# Editing a nanobody against the UPF0102 protein KHW56_06805

The target is KHW56_06805, a UPF0102 family protein from Bacillota, possibly just one domain of it. The binding site combines a strand near its C-terminus with neighbouring loops and a helix.

Target sequence: MNALGRFGEDHAARWLQESGCTVLERGWRFGHGEIDLIILDGEDLAFVEVKTRSPDYLVRPAEAVGPAKRRKLIETALYYTMEHPEYSGYQPRFDVMEIVAQPADGSWSILEQTYWKGAFDVNGSL

Starting nanobody, 122 residues: QVQLVESGGGSVQPGESLRLSCQASGRGSNLDEMAWYRQAPGKQRELVARITRGGRAGYGDSAWGRFTISRDNTRNTVYLQMTSLNVEDTAVYYCNGYNVDDDDPSGYDEYWGRGTQVTVSS

Predicted complex (target, then binder):
């Protein structure tokens, strides 16, 4: 994960915490899968992918997270739920935090962020 | 070619609610994504919320938890339901939308409305 990606993940974790969510995990791994953030948001257990990019693109991508990545995230999330039955009462949800940032004064400046609540379902459907 | 026309702006007191509407018209007006941006006096324009043609909503920093974006494709209209308004929400709210044109060398077609004023004051 590069410096921009690390900045984006750190920002997302802090922002979600300040927004009233509980951050349960960062970088949770099982096998070859990884989930950037796992949070509680009210009655929901959300698995969050953080996508950070520069503003250099002229064409916005049609999908923030591609089909292969969605399938892998869903599979990895399933293992998390099996290992943590204490969350069986929560509704699973797949979210995306999208961040556009550029270099500024030895760090990064966020130009725009979008939090996609329920960006795709358990079948990977958008 | 596409025109975006905002409505529903006005003056309200803190704690009140307001619903903005933006109607798209013209050829190609079933846009891939629509959004609300806002610009307060002396500040840069910022994203409030966006919504895809399929109805998935994304929220900027200022809107989370208080605002809801929705879309009615049969009326080519996007809405912003704003609740728990405060003075910091005073701004001109702009409707935005675009189509991605995969084969066009210029990229995509982006459209902006003229804006609707929201004023929150006691």
């Amino acid at each position: 994960m590069n410096a921009l990606g690390r900045f984006g993940e750190d920002h997302a974790a802090r922002w979600l915490q300040e927004s009233g969510c509980t951050v349960l995990e960062r970088g949770w791994r099982f096998g070859h899968g990884e989930i950037d953030l796992i949070i509680l948001d009210g009655e929901d257990l959300a698995f969050v992918e953080v996508k950070t990019r520069s503003p250099d693109y002229l064409v916005r991508p049609a999908e923030a997270v591609g089909p292969a990545k969605r399938r892998k995230l869903i599979e990895t999330a399933l293992y998390y739920t099996m290992e943590h039955p204490e969350y069986s009462g929560y509704q699973p949800r797949f979210d995306v935090m999208e961040i556009v940032a550029q270099p500024a004064d030895g760090s990064w400046s966020i130009l725009e962020q979008t939090y996609w609540k329920g960006a795709f379902d358990v079948n990977g459907s958008l | 070619q596409v025109q975006l026309v905002e409505s529903g702006g006005g003056s309200v007191q803190p704690g009140e609610s307001l619903r903005l509407s933006c109607q798209a018209s013209g050829r190609g007006s079933n846009l891939d994504e629509m959004a609300w941006y806002r610009q307060a006096p002396g500040k840069q324009r910022e994203l409030v919320a966006r919504i895809t043609r399929g109805g998935r909503a994304g929220y900027g920093d200022s809107a989370w938890g208080r605002f809801t974006i929705s879309r009615d494709n049969t009326r080519n209209t996007v809405y912003l339901q704003m609740t728990s308004l405060n003075v910091e929400d005073t701004a001109v709210y702009y409707c935005n939308g675009y189509n991605v044109d995969d084969d066009d060398p210029s990229g995509y077609d982006e459209y902006w409305g003229r804006g609707t004023q929201v004023t929150v004051s006691s």

Numbering runs sequentially along each chain, without an antibody scheme. All structures here are computed models, so every binding effect is a prediction, not a measurement.

At the start, the nanobody's CDR2 lies along the target strand that runs from Glu112 to Trp116. Framework residues meet that strand and the target's Trp15 and Ser19, while CDR3 reaches its Val59 and Arg60. Each mutant is made from, and compared with, the best design so far, called the template.

## R50Q and Y98W

What happens with glutamine at CDR2 position 50 and tryptophan at CDR3 position 98?

Result: The mutant is predicted to bind far worse, with no reliable pose. In the template, Arg50 forms a salt bridge with the target's Glu112, hydrogen-bonds to Thr114 and rests against Trp116, while Tyr98 leans on the target's Arg60. Neutral glutamine cannot make that salt bridge, a plausible cost, though either edit could be responsible.

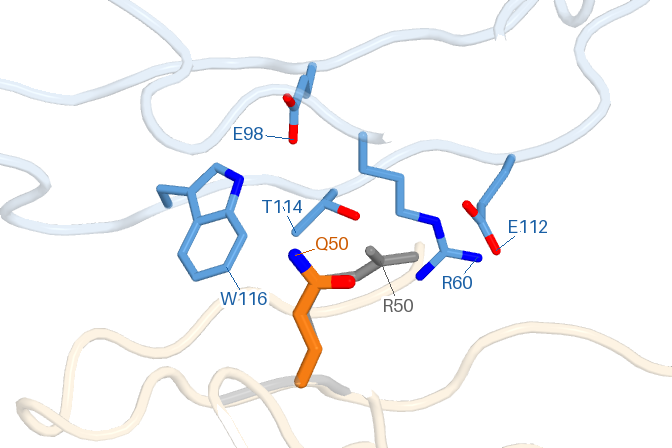
R50Q is overlaid on the template's pose near target Arg60, Glu112, Thr114 and Trp116, with the old side chain gray, the new one orange and target residues blue. Only one of the repeated predictions is pictured each time, with dashes for its possible hydrogen bonds; the text counts only contacts that most of the models share.

## S106T and Y108R

How do threonine at 106 and arginine at 108, both in CDR3, fare?

Result: The pair is predicted to improve binding and becomes the template. The contacts do not explain why. Position 106 has no steady partner before or after, Arg108 gives up tyrosine's contact with the target's Val59, and the binder's Tyr98 no longer leans on Arg60.

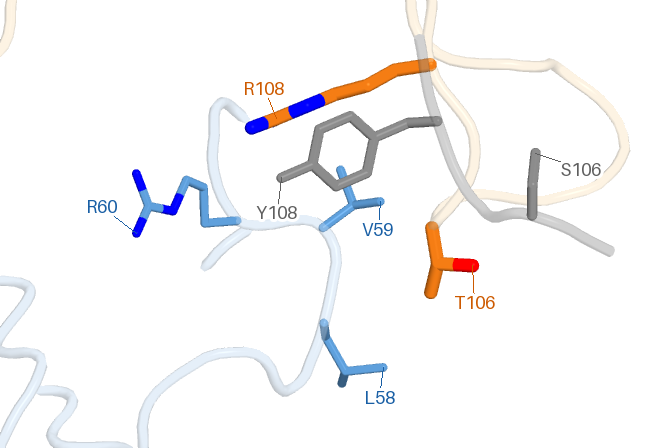
Y108R and S106T are shown with target Leu58, Val59 and Arg60.

## R50Y and Y59E

Can CDR2 take tyrosine at 50 and glutamate at 59?

Result: This mutant ranks far lower, and its placement is uncertain. Tyrosine offers no positive charge to the target's Glu112. Glutamate also replaces the ring of Tyr59, a residue whose backbone hydrogen-bonds to the target's Tyr115. Both changes may hurt.

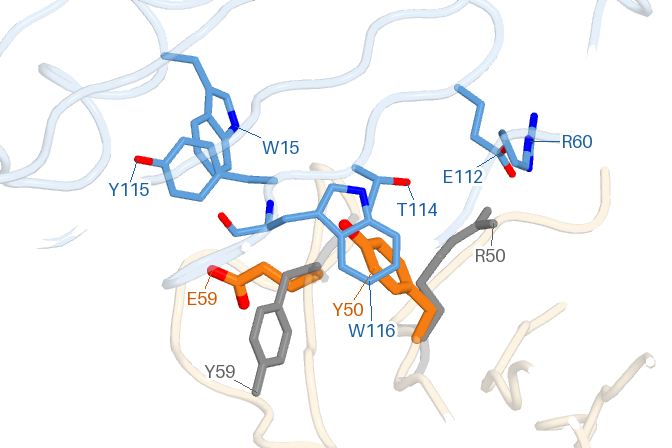
R50Y and Y59E are overlaid on the template's pose near target Glu112, Thr114, Tyr115 and Trp116.

## A57P and Y98S

What about proline at CDR2 position 57 with serine at CDR3 position 98?

Result: The predicted effect is negative. Like Ala57, Pro57 forms a backbone hydrogen bond with the target's Lys117, while Ser98 loses tyrosine's faint contact with the target's Pro61. Proline's rigid ring may suit this strand pairing poorly, but the two edits cannot be separated.

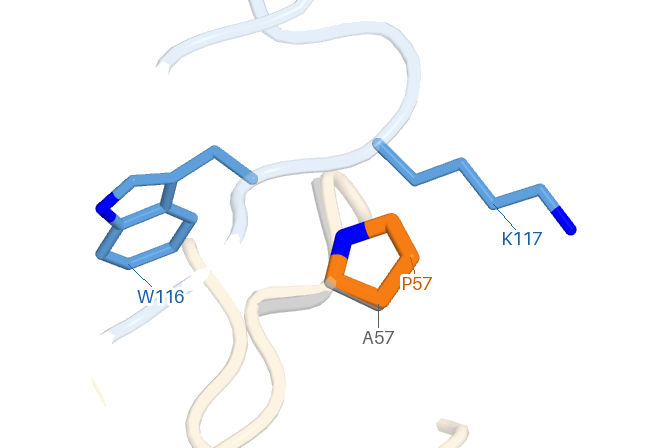
A57P is shown beside target Trp116 and Lys117.

## A57T

How does threonine alone do at 57?

Result: It is predicted to bind worse. The backbone bond to the target's Lys117 remains, and the binder's Asp61 even gains a backbone hydrogen bond to the target's Trp15, so the contacts leave the drop unexplained.

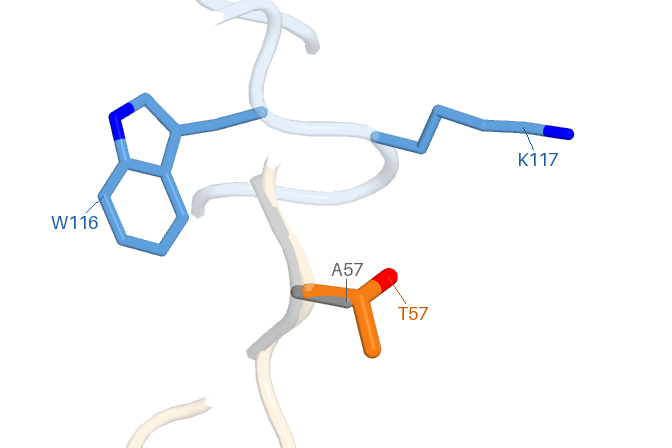
A57T is shown beside target Trp116 and Lys117.

## A57I

And isoleucine at the same position?

Result: A57I is predicted to be beneficial and joins the template. The backbone bond to Lys117 holds, and other binder residues gain packing: Leu47 against the target's Thr114, Arg56 against Ala119, and Tyr59 against Lys117. Isoleucine and threonine are both β-branched, a shape that suits strands, so branching alone is not enough. Isoleucine's larger, nonpolar side chain may help seat CDR2.

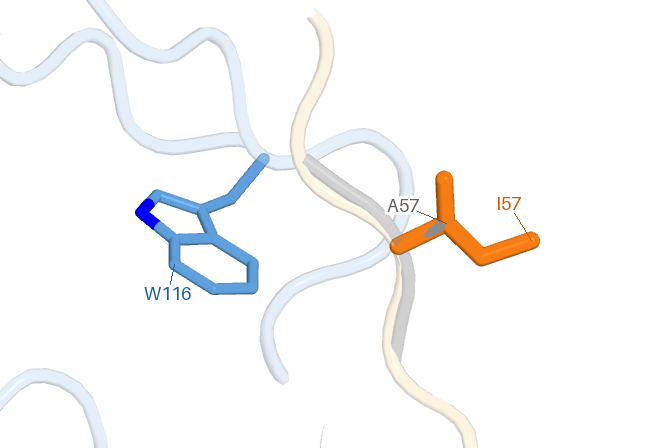
A57I is shown beside target Trp116.

## G107R

What does arginine do in place of CDR3's Gly107?

Result: The edit is predicted to be neutral and is not kept. Glycine has no steady partner, and arginine only grazes the target's Leu58, which seems too little to matter.

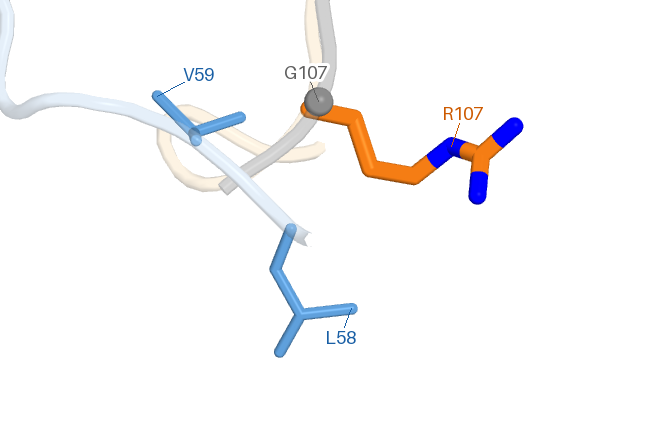
G107R is shown with target Leu58 and Val59.

## Y59W and P105I

Does it help to put tryptophan at CDR2 position 59 and isoleucine at CDR3 position 105?

Result: Together they are predicted to impair binding severely. Trp59 keeps the backbone bond to the target's Tyr115 but loses tyrosine's packing against Lys117. In the framework, Asp61 loses its hydrogen bond to the target's Trp15, and Trp64 its contact with Asp41. Ile105 merely brushes the target's Leu58, where proline had no steady contact. The larger ring may unsettle this patch, though P105I could contribute.

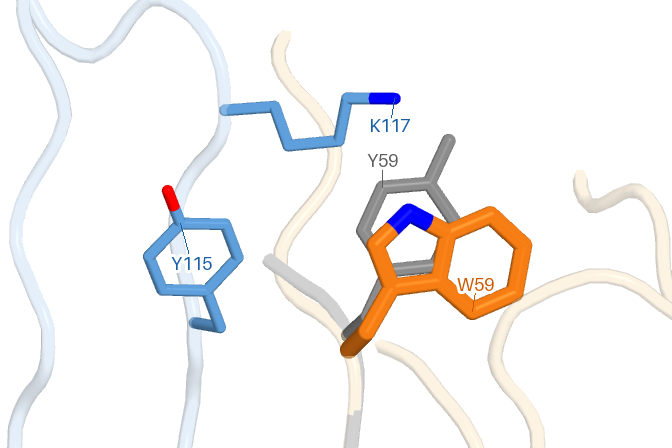
Y59W is shown with target Tyr115 and Lys117.

## G58L and V100W

Is there room for leucine at CDR2 position 58 and tryptophan at CDR3 position 100?

Result: The mutant ranks far lower and yields no trustworthy pose. Gly58 lightly touches the target's Thr114, Tyr115 and Trp116, and Val100 sits against its Arg60. Both edits add bulk at the interface, so crowding at either spot is a reasonable guess.

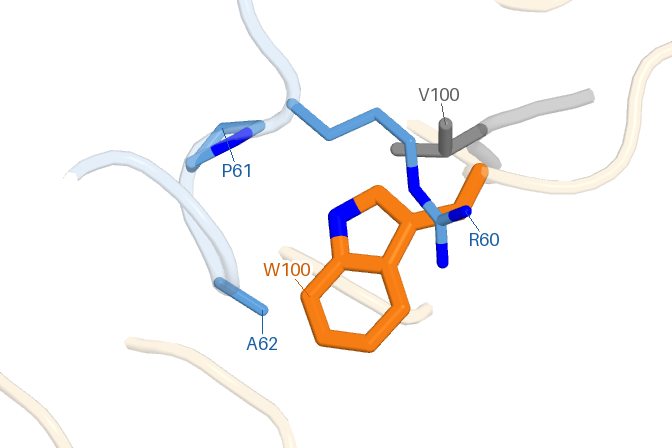
V100W is overlaid on the template's pose near target Arg60, Pro61 and Ala62.

## Y59D

What if aspartate alone replaces Tyr59?

Result: The predicted effect is strongly negative. The backbone bond to the target's Tyr115 survives, but the packing against Lys117 goes. So do Ile57's backbone bond to Lys117 and Trp64's contact with the target's Asp41. An acid near a lysine might look attractive, yet tyrosine's ring appears more useful, perhaps because it steadies the neighbouring contacts.

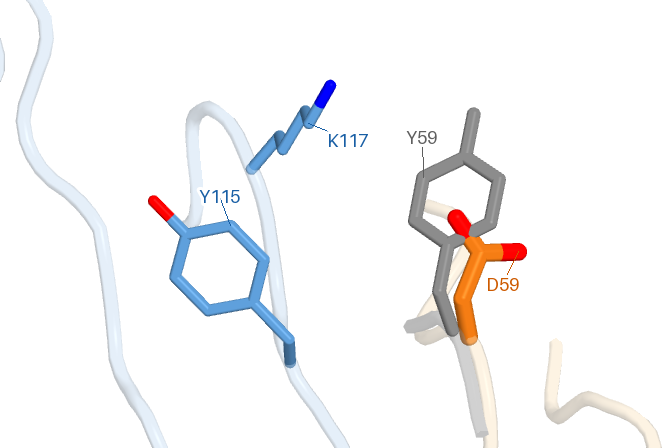
Y59D is shown with target Tyr115 and Lys117.

## R50Q and I57M

How does glutamine at 50 fare alongside methionine at 57?

Result: The pair is predicted to bind much worse, with no dependable placement. Methionine replaces the branched Ile57, whose backbone pairs with the target's Lys117, and glutamine again removes the charge facing Glu112. Every mutant lacking Arg50 loses its pose, which points to that residue, although each carries a second edit.

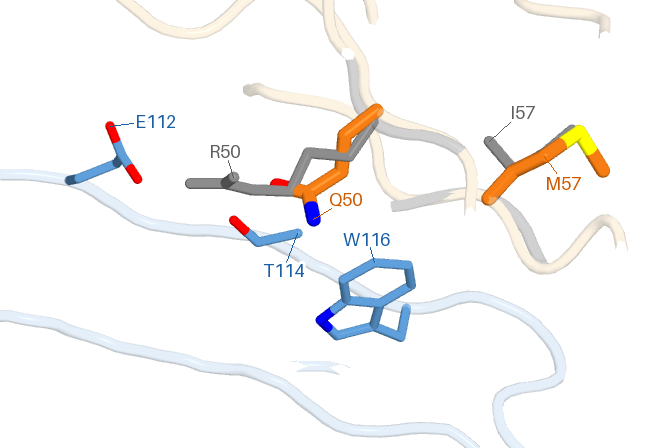
R50Q and I57M are overlaid on the template's pose near target Glu112, Thr114 and Trp116.

## G55R and G107R

What comes of arginines at both CDR2 position 55 and CDR3 position 107?

Result: This mutant ranks higher and becomes the template. Like the glycine before it, Arg55 has no steady target contact, and Arg107 only skims the target's Val59. Since G107R alone is predicted to be neutral, G55R seems to make the difference, by itself or in combination. Its contacts do not reveal how.

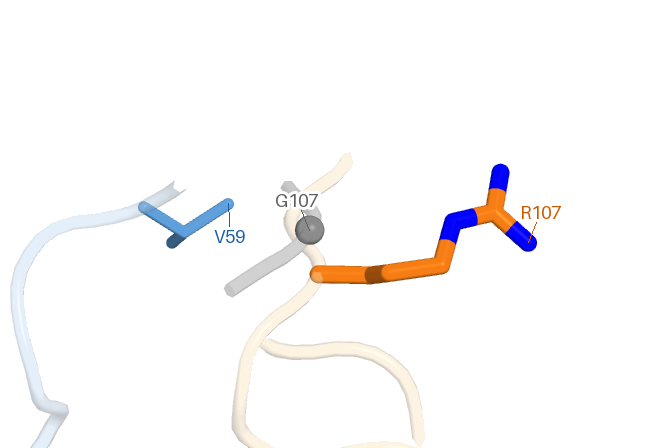
G107R is shown beside target Val59.

## E33P and R56L

What follows from proline at CDR1 position 33 and leucine at CDR2 position 56?

Result: The edits are predicted to be highly deleterious. Pro33 loses glutamate's salt bridge with the target's Arg60, and the binder's Arg108 loses a hydrogen bond it now makes to that residue's backbone. Arg56 hydrogen-bonds to the backbone of the target's Gly118 and Ser125 and contacts Leu126, whereas Leu56 only nestles against Trp116 and Ala119. The new packing apparently cannot repay the combined polar losses.

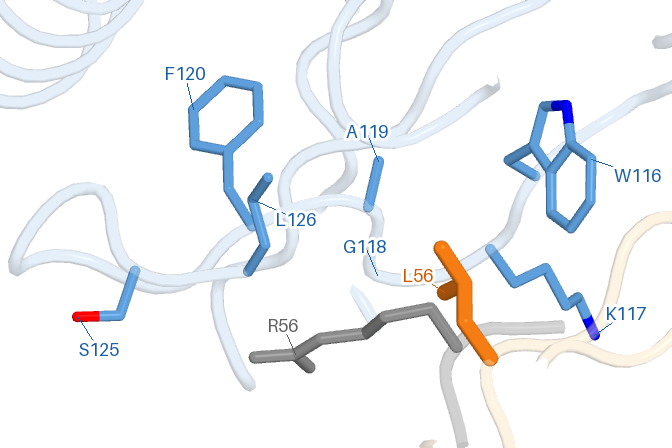
R56L is shown with target Trp116, Gly118, Ala119, Ser125 and Leu126.

## R56V

What does valine at 56 do by itself?

Result: R56V is predicted to bind far worse, and the pose becomes unreliable. Short, nonpolar valine cannot reproduce arginine's hydrogen bonds to the target's Gly118 and Ser125. As with leucine, the likely problem is the loss of a long hydrogen-bond donor.

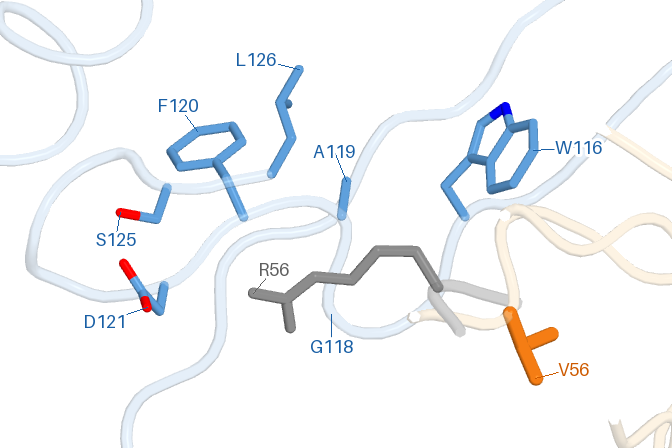
R56V is overlaid on the template's pose near target Gly118, Ala119, Ser125 and Leu126.

## R107W

How does tryptophan compare with arginine at CDR3 position 107?

Result: It is predicted to impair binding. Either side chain just grazes the target's Val59, but with tryptophan the neighbouring Arg108 loses both its packing against the target's Arg60 and its hydrogen bond to that backbone. The bulky ring may shift the loop.

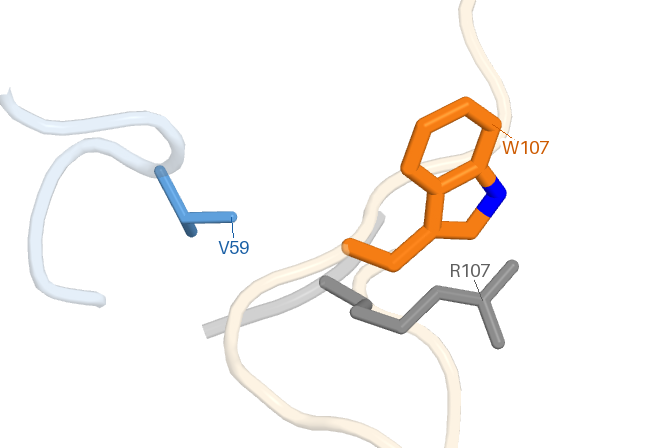
R107W is shown beside target Val59.

## The best design

The best design carries G55R, A57I, S106T, G107R and Y108R. It ranks far higher than the start, with a confidently predicted interface.

Final sequence: QVQLVESGGGSVQPGESLRLSCQASGRGSNLDEMAWYRQAPGKQRELVARITRGRRIGYGDSAWGRFTISRDNTRNTVYLQMTSLNVEDTAVYYCNGYNVDDDDPTRRDEYWGRGTQVTVSS

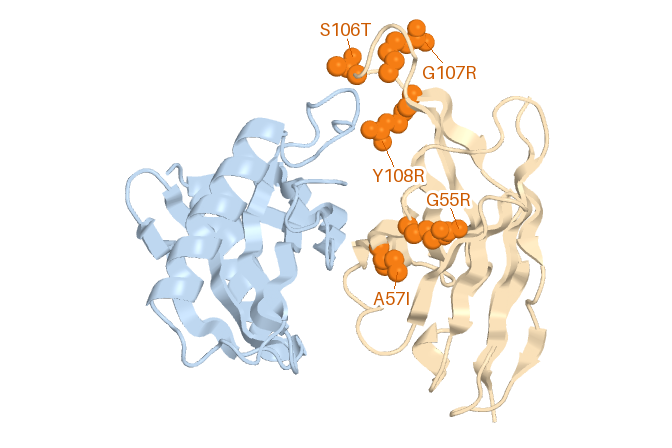
The final complex is shown with the target pale blue, the binder pale orange and the side chains that differ from the start as orange spheres.

## What this target wants

The predictions favor a CDR2 that pairs backbone to backbone with the target's Tyr115 and Lys117, using isoleucine at 57 and tyrosine at 59. They also favor arginine at 56 to hydrogen-bond to the backbone of Gly118 and Ser125. Arginine at 50, facing Glu112, and glycine at 58 look worth keeping, though they are only changed in paired edits.

Around this core, the modelled framework holds the target's Glu112 with Tyr37 and Leu47, and its Trp15 with Asp61 and Trp64. The binder's Glu33 and Arg108 engage the target's Arg60, through a salt bridge and a backbone hydrogen bond respectively. Arginines at 55 and 107 are favored together, for reasons the contacts leave open.

The predictions argue against a nonpolar residue at 56, threonine at 57, aspartate at 59 and tryptophan at 107. More tentatively, they disfavor losing the charge at 50, proline at 57, and extra bulk at 58, 59 or 100.